The surface this binder covers is mostly helical, with a few loop residues alongside, and it mixes alanines, prolines and other nonpolar side chains with polar and charged ones. It belongs to a YCII-related domain-containing protein from Cyanobacteriota, and the binder is a 120-residue nanobody.

Target sequence: MAWFIKHETFTPQTAELSLDQRRPHLEAHRAWVEQQGAEGRRIRSGFLVDEQRRPGGGGLLIFEAASYTEALAWVQQDPMIQAGLVSWTLQQWIPVSGDGWP

Starting nanobody: DVQLVESGGGLVQAGGSLRLSCAASGFTFSDAFMYWGRQAPGKGREWVSFISGKYGIRAYASSVKGRFTISRDNAKNTLYLQMNNLKPEDTALYYCAKISVTDRTVKFSWGQGTQVTVSS

Structure prediction before any mutation:
């Protein structure tokens, strides 16, 4: 098993939507993550903020999968990606130092 | 042309149930991300529930979670909202919607809505 990081940001056209228009998709993402975690996948989900705690640095999904191929197929189930609302990247995380994480 | 036609609204007493339908045409329904929204008199529109396309991931606004259930029947091109344990604050015009996404735009297509009135 290996750890992967998906980093995503809203596309420019999606960033123009009101919060009410974006919120259903954010809630669908949370529901999907909850379901997948309950089925046994190890997942962390969050978003990045700057020094003043302002968002805009995007969202991170950190998760365990057997291979890059499985990770790639899996992340594309994310409602945010399925709807085409985000640009995203997927990379494997290779720990070099530190303890007990993820 | 995208067409969305809601039905099933009406007057119901608090604690009661209704099932709303949204008949869809003009697009590939099974792939579409669909949702229900509502607008109470004198208030802005708010989202109620969402169902994704291929994987059927469902989401609900906190005010309706546990009481409302979204579903779809792809063979009939129909979206549903089962509303249980209705409260007076659920009184609103309920509409379904579909999102369309391109390289340059994100656009919602809306139905005309169906009125739900919950009496105390």
């Amino acid at each position: 098993m290996a750890w992967f990081i998906k980093h995503e940001t809203f596309t420019p056209q999606t960033a123009e939507l009101s919060l009410d228009q974006r919120r259903p998709h954010l809630e669908a993402h949370r529901a999907w993550v909850e379901q997948q975690g309950a089925e046994g996948r190890r997942i962390r989900s969050g978003f990045l903020v700057d020094e003043q705690r302002r968002p805009g640095g995007g969202g991170l999904l950190i998760f365990e999968a057997a291979s890059y191929t499985e990770a790639l197929a899996w992340v594309q189930q994310d409602p945010m990606i399925q709807a085409g609302l985000v640009s995203w990247t997927l990379q494997q995380w290779i720990p070099v130092s530190g303890d007990g994480w993820p | 042309d995208v067409q969305l036609v809601e039905s099933g609204g009406g007057l119901v007493q608090a604690g009661g149930s209704l099932r709303l339908s949204c008949a869809a045409s003009g697009f590939t329904f099974s792939d579409a991300f669909m949702y229900w929204g509502r607008q109470a008199p004198g208030k802005g529109r708010e989202w109620v529930s969402f169902i994704s396309g291929k994987y059927g991931i469902r989401a609900y606004a906190s005010s309706v979670k546990g009481r409302f259930t979204i579903s779809r029947d792809n063979a009939k091109n129909t979206l549903y909202l089962q509303m249980n344990n209705l409260k007076p604050e659920d009184t609103a015009l309920y509409y379904c919607a579909k999102i369309s996404v391109t390289d340059r735009t994100v656009k919602f297509s809306w139905g005309q809505g169906t009125q739900v009135t919950v009496s105390s």

Residues are numbered sequentially along each chain, not by an antibody scheme. Every substitution is in the binder, and each trial starts from the best design so far. All structures here are computer models, and the effects on binding are predicted from them rather than measured.

After F33→N + Y55→R + F108→I, does the binder hold the target more or less avidly? F33 in CDR1 rests on target P79, Q82 and A83, Y55 in CDR2 on target Q77 and Q82, and F108 in CDR3 on target L17 and Q21. Less avidly, the prediction suggests. No reliable bound arrangement emerges. Removing three aromatic rings probably costs packing, though no single substitution can be blamed.

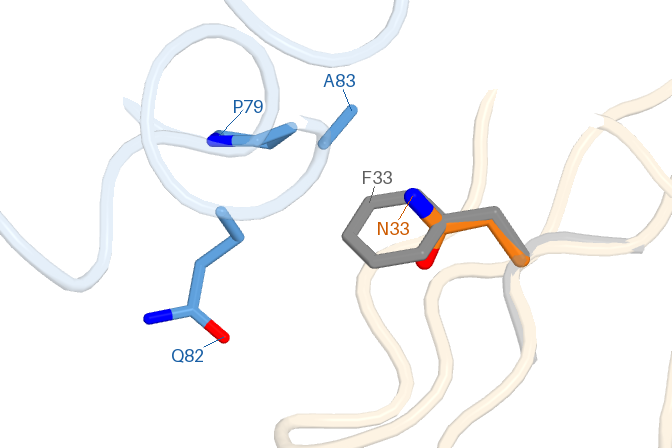
F33→N beside target P79, Q82 and A83, with the old side chain gray, the new one orange and target residues blue. Throughout, dashed lines are the polar contacts of just the one model drawn; the text counts only contacts that most of the models share.

Is the interaction likely to be reinforced by Y55→G, at the tyrosine that lies against target Q77 and Q82? No, it is predicted to be undermined. The binder's placement becomes uncertain. Glycine has no side chain to lay against the glutamines, and it may also loosen CDR2.

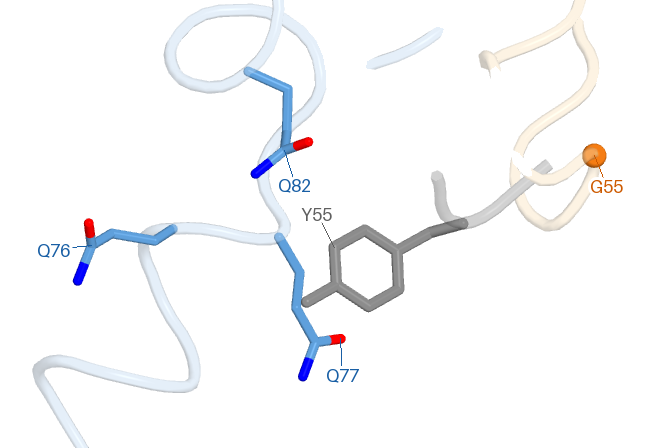
Y55→G with target Q76, Q77 and Q82.

Would passing over R104→K + V106→R mean missing a better binder? In CDR3, R104 only grazes target Q13, while V106 nestles against target Q13, T14 and L17. No, predicted binding declines. The new contacts cannot be trusted, but a long, charged arginine plausibly fits poorly where a compact valine meets the target's leucine.

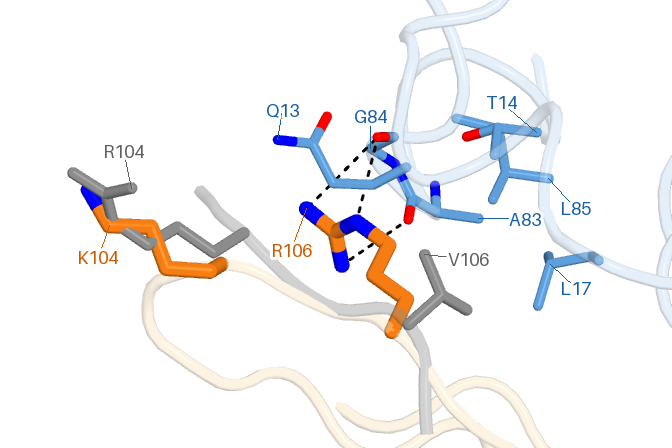
R104→K + V106→R with target Q13, T14 and L17.

Following I99→L, at a CDR3 residue touching target H25, how does the binder compare with the best design so far? It is predicted to bind better, and L99 is carried forward. In this model the leucine lies against target L85. It is the same size as isoleucine but branches farther from the backbone, which may help it reach that nonpolar neighbor.

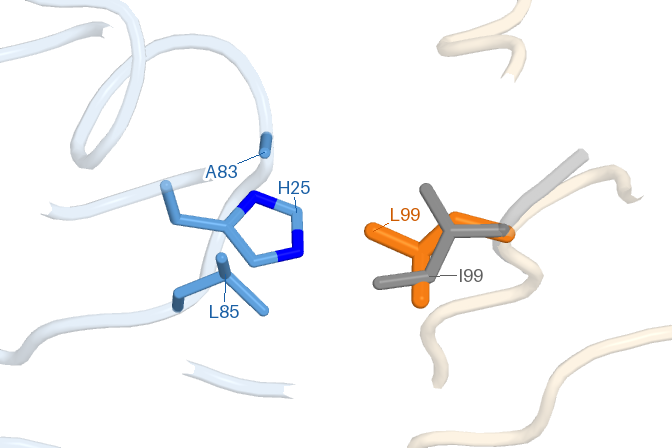
I99→L with target H25, A83 and L85.

Is binding preserved, improved or reduced following I57→Y, where the CDR2 isoleucine sits among target A28, W32 and P79? Greatly reduced, by prediction. The model gives no dependable complex. This nonpolar patch may lack room for an aromatic ring.

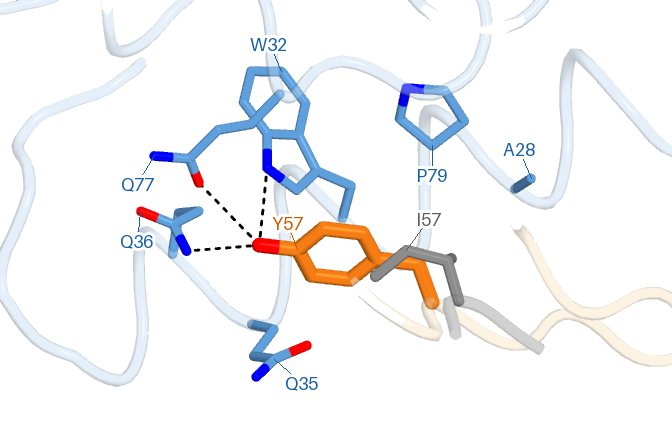
I57→Y with target A28, W32 and P79.

After G53→A + R104→K + T105→S, is binding more or less avid? G53 in CDR2 makes no lasting contact, and R104 and T105 in CDR3 merely brush target Q13. More avid, as computed, and all three are kept. Their contacts are much the same, but elsewhere binder K65 no longer sits close to target R30. Relief of that repulsion between positive charges may help, though the local contacts do not explain the gain or single out a substitution.

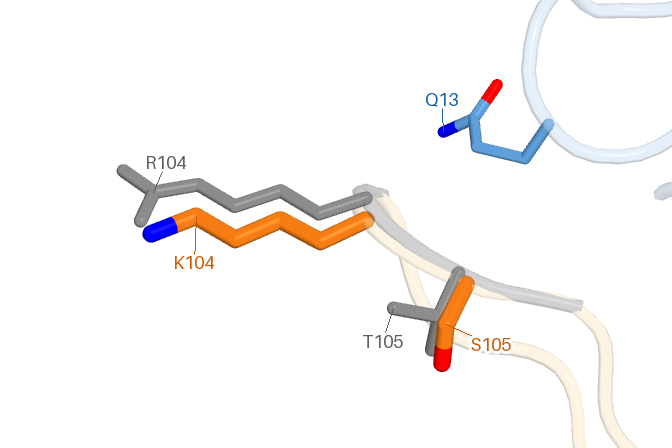
R104→K + T105→S with target Q13.

Is Y55→L likely to reinforce the interaction, given that the tyrosine spans target Q77 and Q82? No, the prediction is that it weakens. Leucine keeps the contact with target Q77 but loses Q82. Taken with the glycine result, this suggests that a broad ring is useful for covering both glutamines.

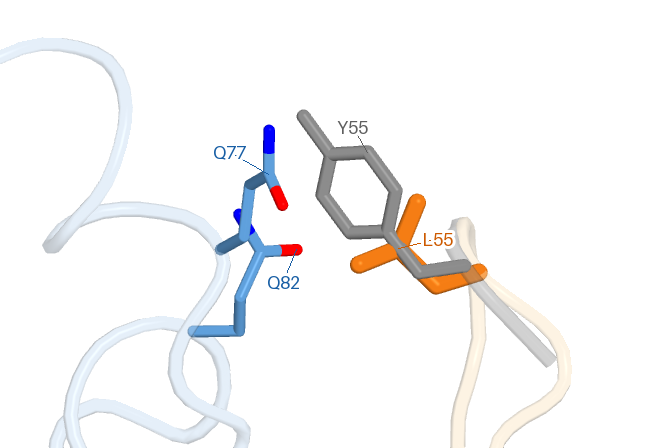
Y55→L with target Q77 and Q82.

Would leaving out I57→F, at the isoleucine that meets target A28, W32 and P79, mean overlooking a better binder? No, modelled binding falls steeply. Phenylalanine touches target W32, Q35 and P79 but gives up A28. Since tyrosine fares similarly, ring bulk is a likelier problem than tyrosine's hydroxyl.

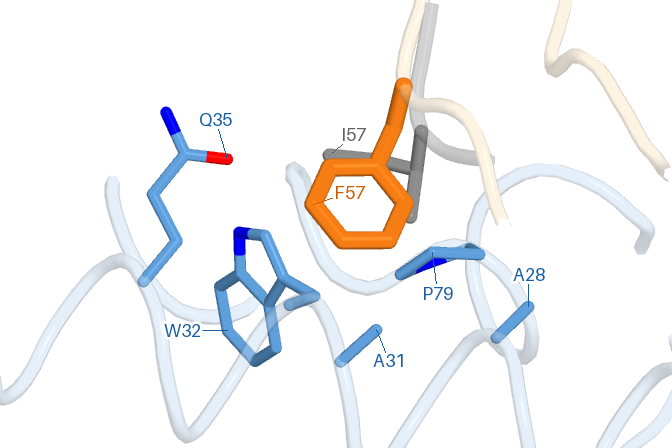
I57→F with target A28, W32, Q35 and P79.

Following Y35→H + A59→R, how does the binder compare with the best design so far? Y35 in CDR1 leans on target P24 and H25 and hydrogen-bonds to that histidine, while A59 in CDR2 lies against target E27 and A28. It is predicted to bind far worse. No settled arrangement is found. Histidine may be too short to replace the tyrosine, and arginine may crowd the helix despite the nearby glutamate; either could account for the loss.

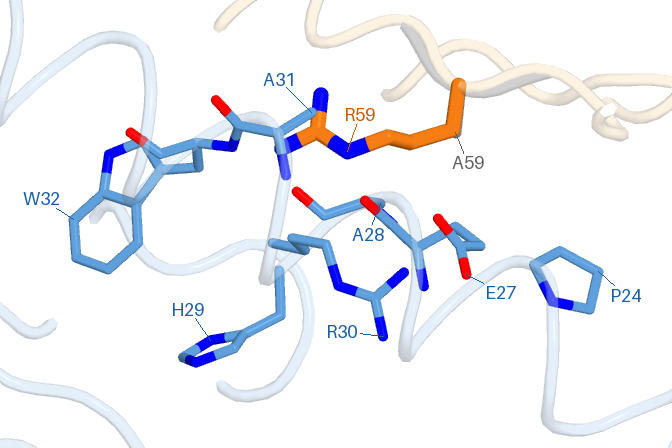
A59→R with target E27, A28 and R30.

Does L99→N preserve, improve or reduce binding? In the model of the best design so far, this leucine rests on target H25. It sharply reduces predicted binding. The variant cannot be placed with confidence. Asparagine is close to leucine in shape but polar, so the position probably needs a nonpolar surface.

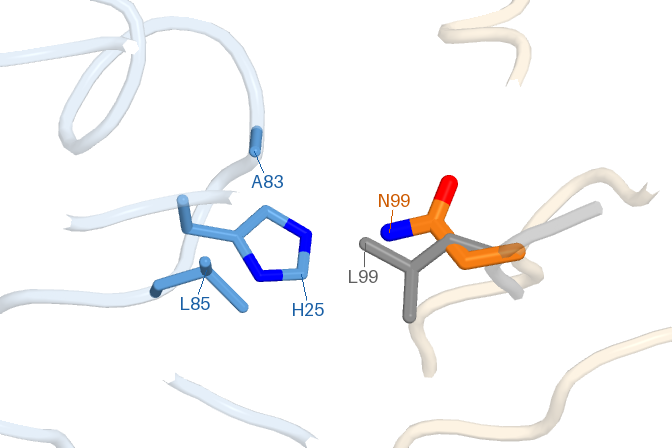
L99→N with target H25, A83 and L85.

After K104→G + F108→K, does the binder grip more or less avidly? K104 skims target Q13, and F108 presses on target Q21. Much less avidly, the computation indicates. It yields no trustworthy contacts. Lysine may be a poor stand-in for the flat ring, and glycine may make CDR3 too flexible, but these effects cannot be separated.

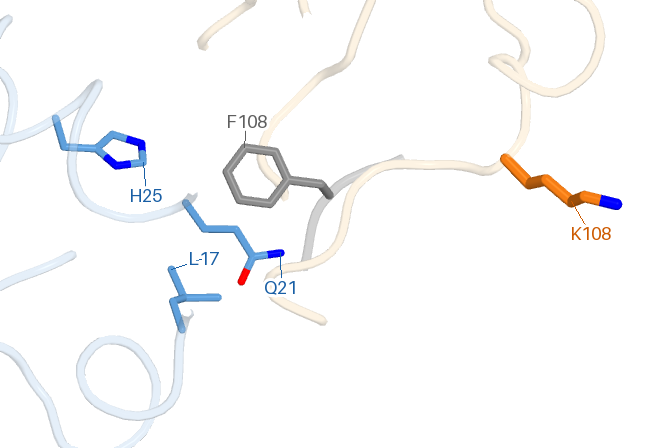
F108→K with target L17, Q21 and H25.

Is the interaction likely to be strengthened by R58→L + L99→W? R58 in CDR2 scarcely reaches target A31, whereas L99 sits against target H25. No, it is expected to be badly undermined. How this variant would sit is unclear. Tryptophan may overfill the space that suits leucine, although losing the arginine could contribute.

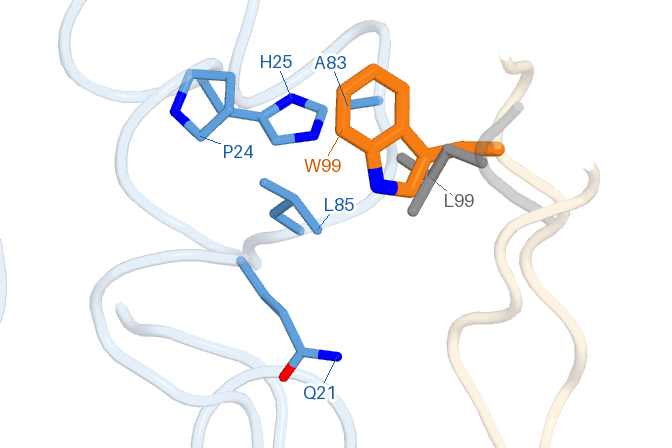
L99→W with target H25, A83 and L85.

Would skipping Y35→R + K54→R mean missing a better binder? Y35 supplies packing against target P24 and H25 plus a hydrogen bond to the latter, and K54 in CDR2 lightly touches target Q82. No, predicted binding drops a long way. No convincing complex results. The lysine change is conservative and peripheral, so losing the tyrosine is the likelier cause, though it is not tested alone.

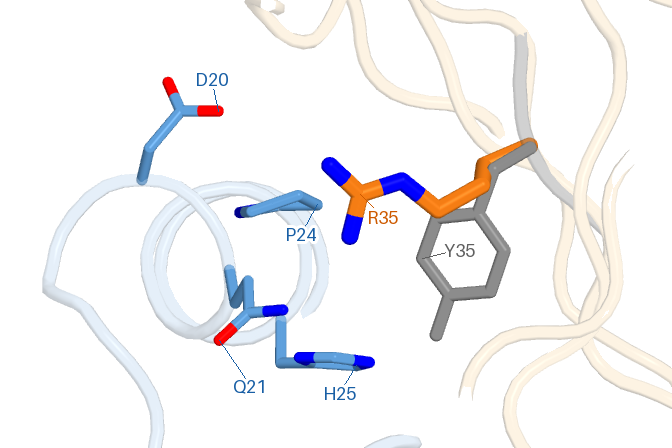
Y35→R with target P24 and H25.

Following F50→I, at a CDR2 ring now lying on target P24 and A28, how does the binder measure up to the best design so far? It is predicted to bind far better, and I50 is carried forward. Isoleucine touches target H25 as well as P24 and A28, although binder W47 in the framework loses a backbone hydrogen bond to target D20. The smaller, branched side chain probably fits this helix face more snugly.

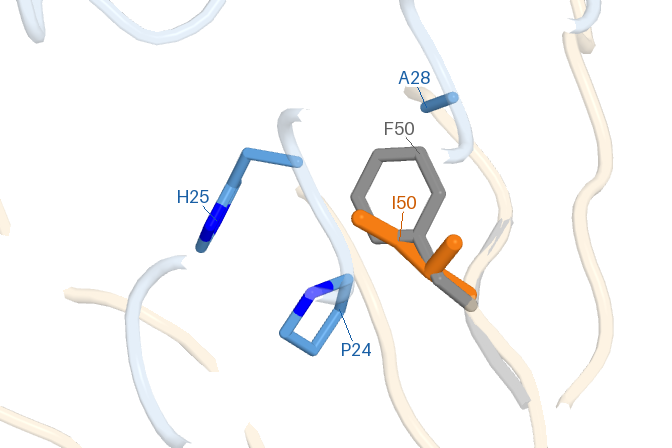
F50→I with target P24, H25 and A28.

Is binding preserved, improved or reduced following D103→N + S105→P? In CDR3, D103 makes a backbone hydrogen bond to target Q13, which S105 only just reaches. Reduced, according to the model. The hydrogen bond disappears, P105 makes no regular contact, and binder I50 loses touch with target A28. Proline's rigidity or the missing charge may reshape the loop and shift the binder.

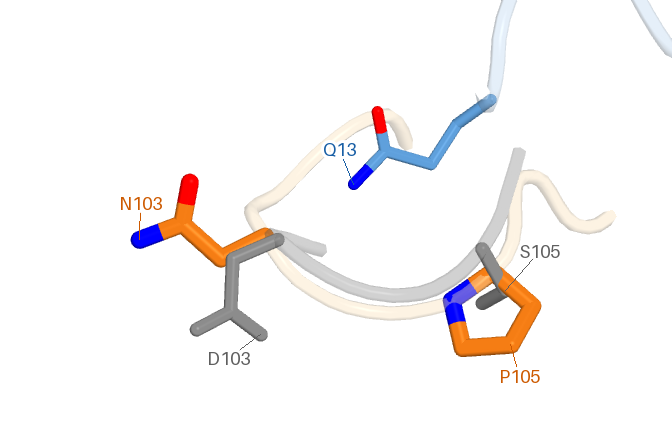
D103→N + S105→P with target Q13.

After F33→I, at the ring covering target P79, Q82 and A83, is the target bound more or less avidly? Less avidly, by prediction. Isoleucine meets target H25 and A83 but not P79 or Q82, and binder I50 again parts from target A28. The exchange that helps at binder position 50 seems to leave too little reach here.

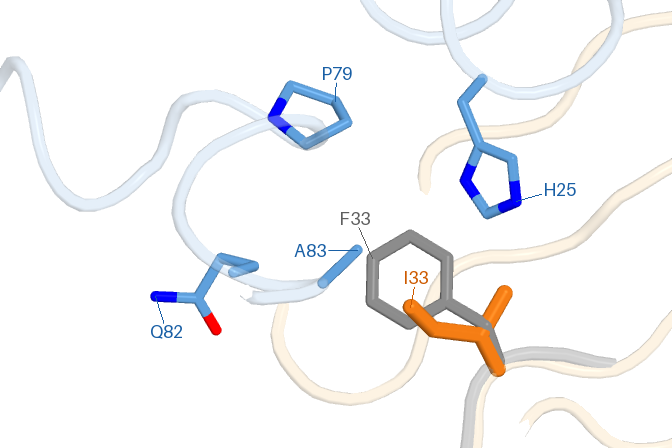
F33→I with target H25, P79, Q82 and A83.

Is the interaction likely to be reinforced by F108→Y, where the phenylalanine rests on target Q21? No, it is predicted to stay about the same, so F108 remains. Tyrosine keeps that packing and adds hydrogen bonds to target H25 and the backbone of target Q21. These may only repay the cost of taking its hydroxyl out of water.

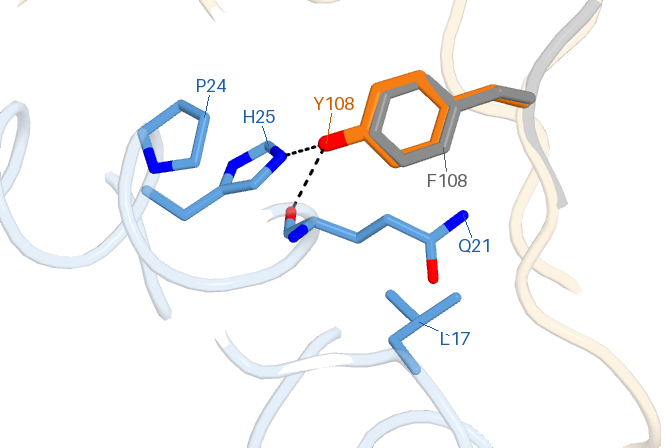
F108→Y with target L17, Q21 and H25.

Would setting aside S52→T + V101→W mean missing a better binder? S52 in CDR2 has no consistent contact, and V101 in CDR3 hardly reaches target A83, G84 and L85. Yes, predicted binding improves, and both are kept. T52 now meets target P79, and W101 lies on target G84 and L85. Binder W47 regains its backbone hydrogen bond to target D20 and settles against target D20 and R23. In exchange, binder I57 leaves target P79, while binder D103 loses its hydrogen bond to target Q13 and binder V106 its packing there. The larger side chains probably fill unused space, though neither can be credited alone.

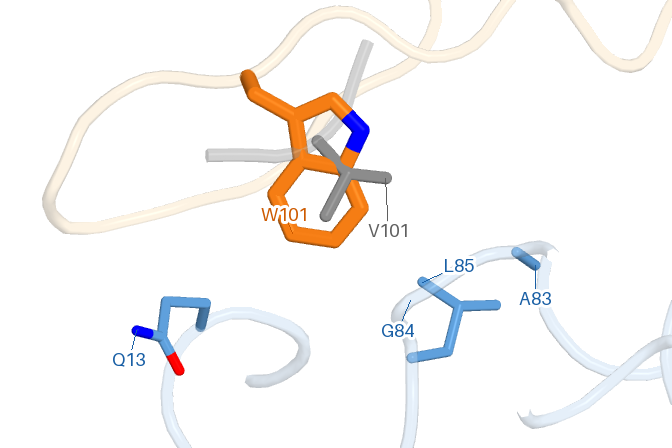
V101→W with target A83, G84 and L85.

The best design overall carries F50→I + S52→T + G53→A + I99→L + V101→W + R104→K + T105→S. It is predicted to bind far better than the starting nanobody, and its interface is modelled with confidence.

Final sequence: DVQLVESGGGLVQAGGSLRLSCAASGFTFSDAFMYWGRQAPGKGREWVSIITAKYGIRAYASSVKGRFTISRDNAKNTLYLQMNNLKPEDTALYYCAKLSWTDKSVKFSWGQGTQVTVSS

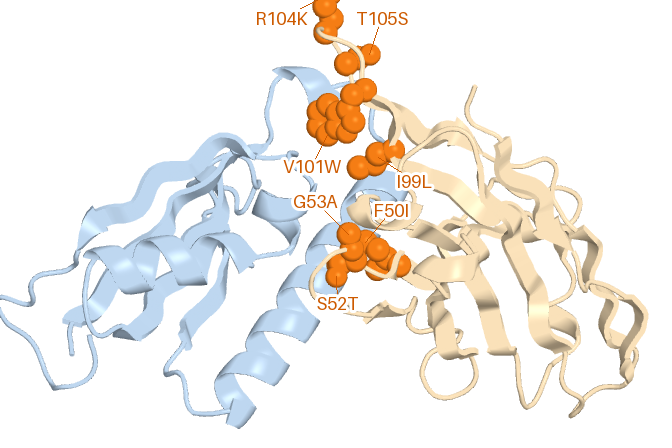
The whole final complex, with the target pale blue, the binder pale orange and side chains that differ from the start as orange spheres.

Against this target, the predictions favor medium-sized aliphatic side chains at three binder positions: I50 on target P24, H25 and A28, I57 on target A28, A31 and W32, and L99 near target H25 and L85. They favor aromatic rings around these, with F33 over target P79, Q82 and A83, and Y55 across target Q77 and Q82. Phenylalanine and tyrosine serve about equally at binder position 108. Y35, hydrogen-bonded to target H25, and the added packing of T52 and W101 also look useful, though that evidence comes from combined substitutions.

The rest of the modelled interface comes from binder W47 along the helix from target D20 to E27, the small A59 against target E27 and A28, V106 on target T14 and L17 with a backbone hydrogen bond to target Q13, and K107 in a salt bridge with target E16.

The predictions argue against rings at binder positions 50 and 57, a polar residue at 99, and smaller side chains at 33 and 55. More tentatively, they disfavor tryptophan at 99, proline at 105, and long, positively charged side chains at 35, 59, 106 and 108. Overall they reward a side chain whose shape matches its patch of the target, and extra bulk or extra hydrogen bonds alone are no assurance of a gain.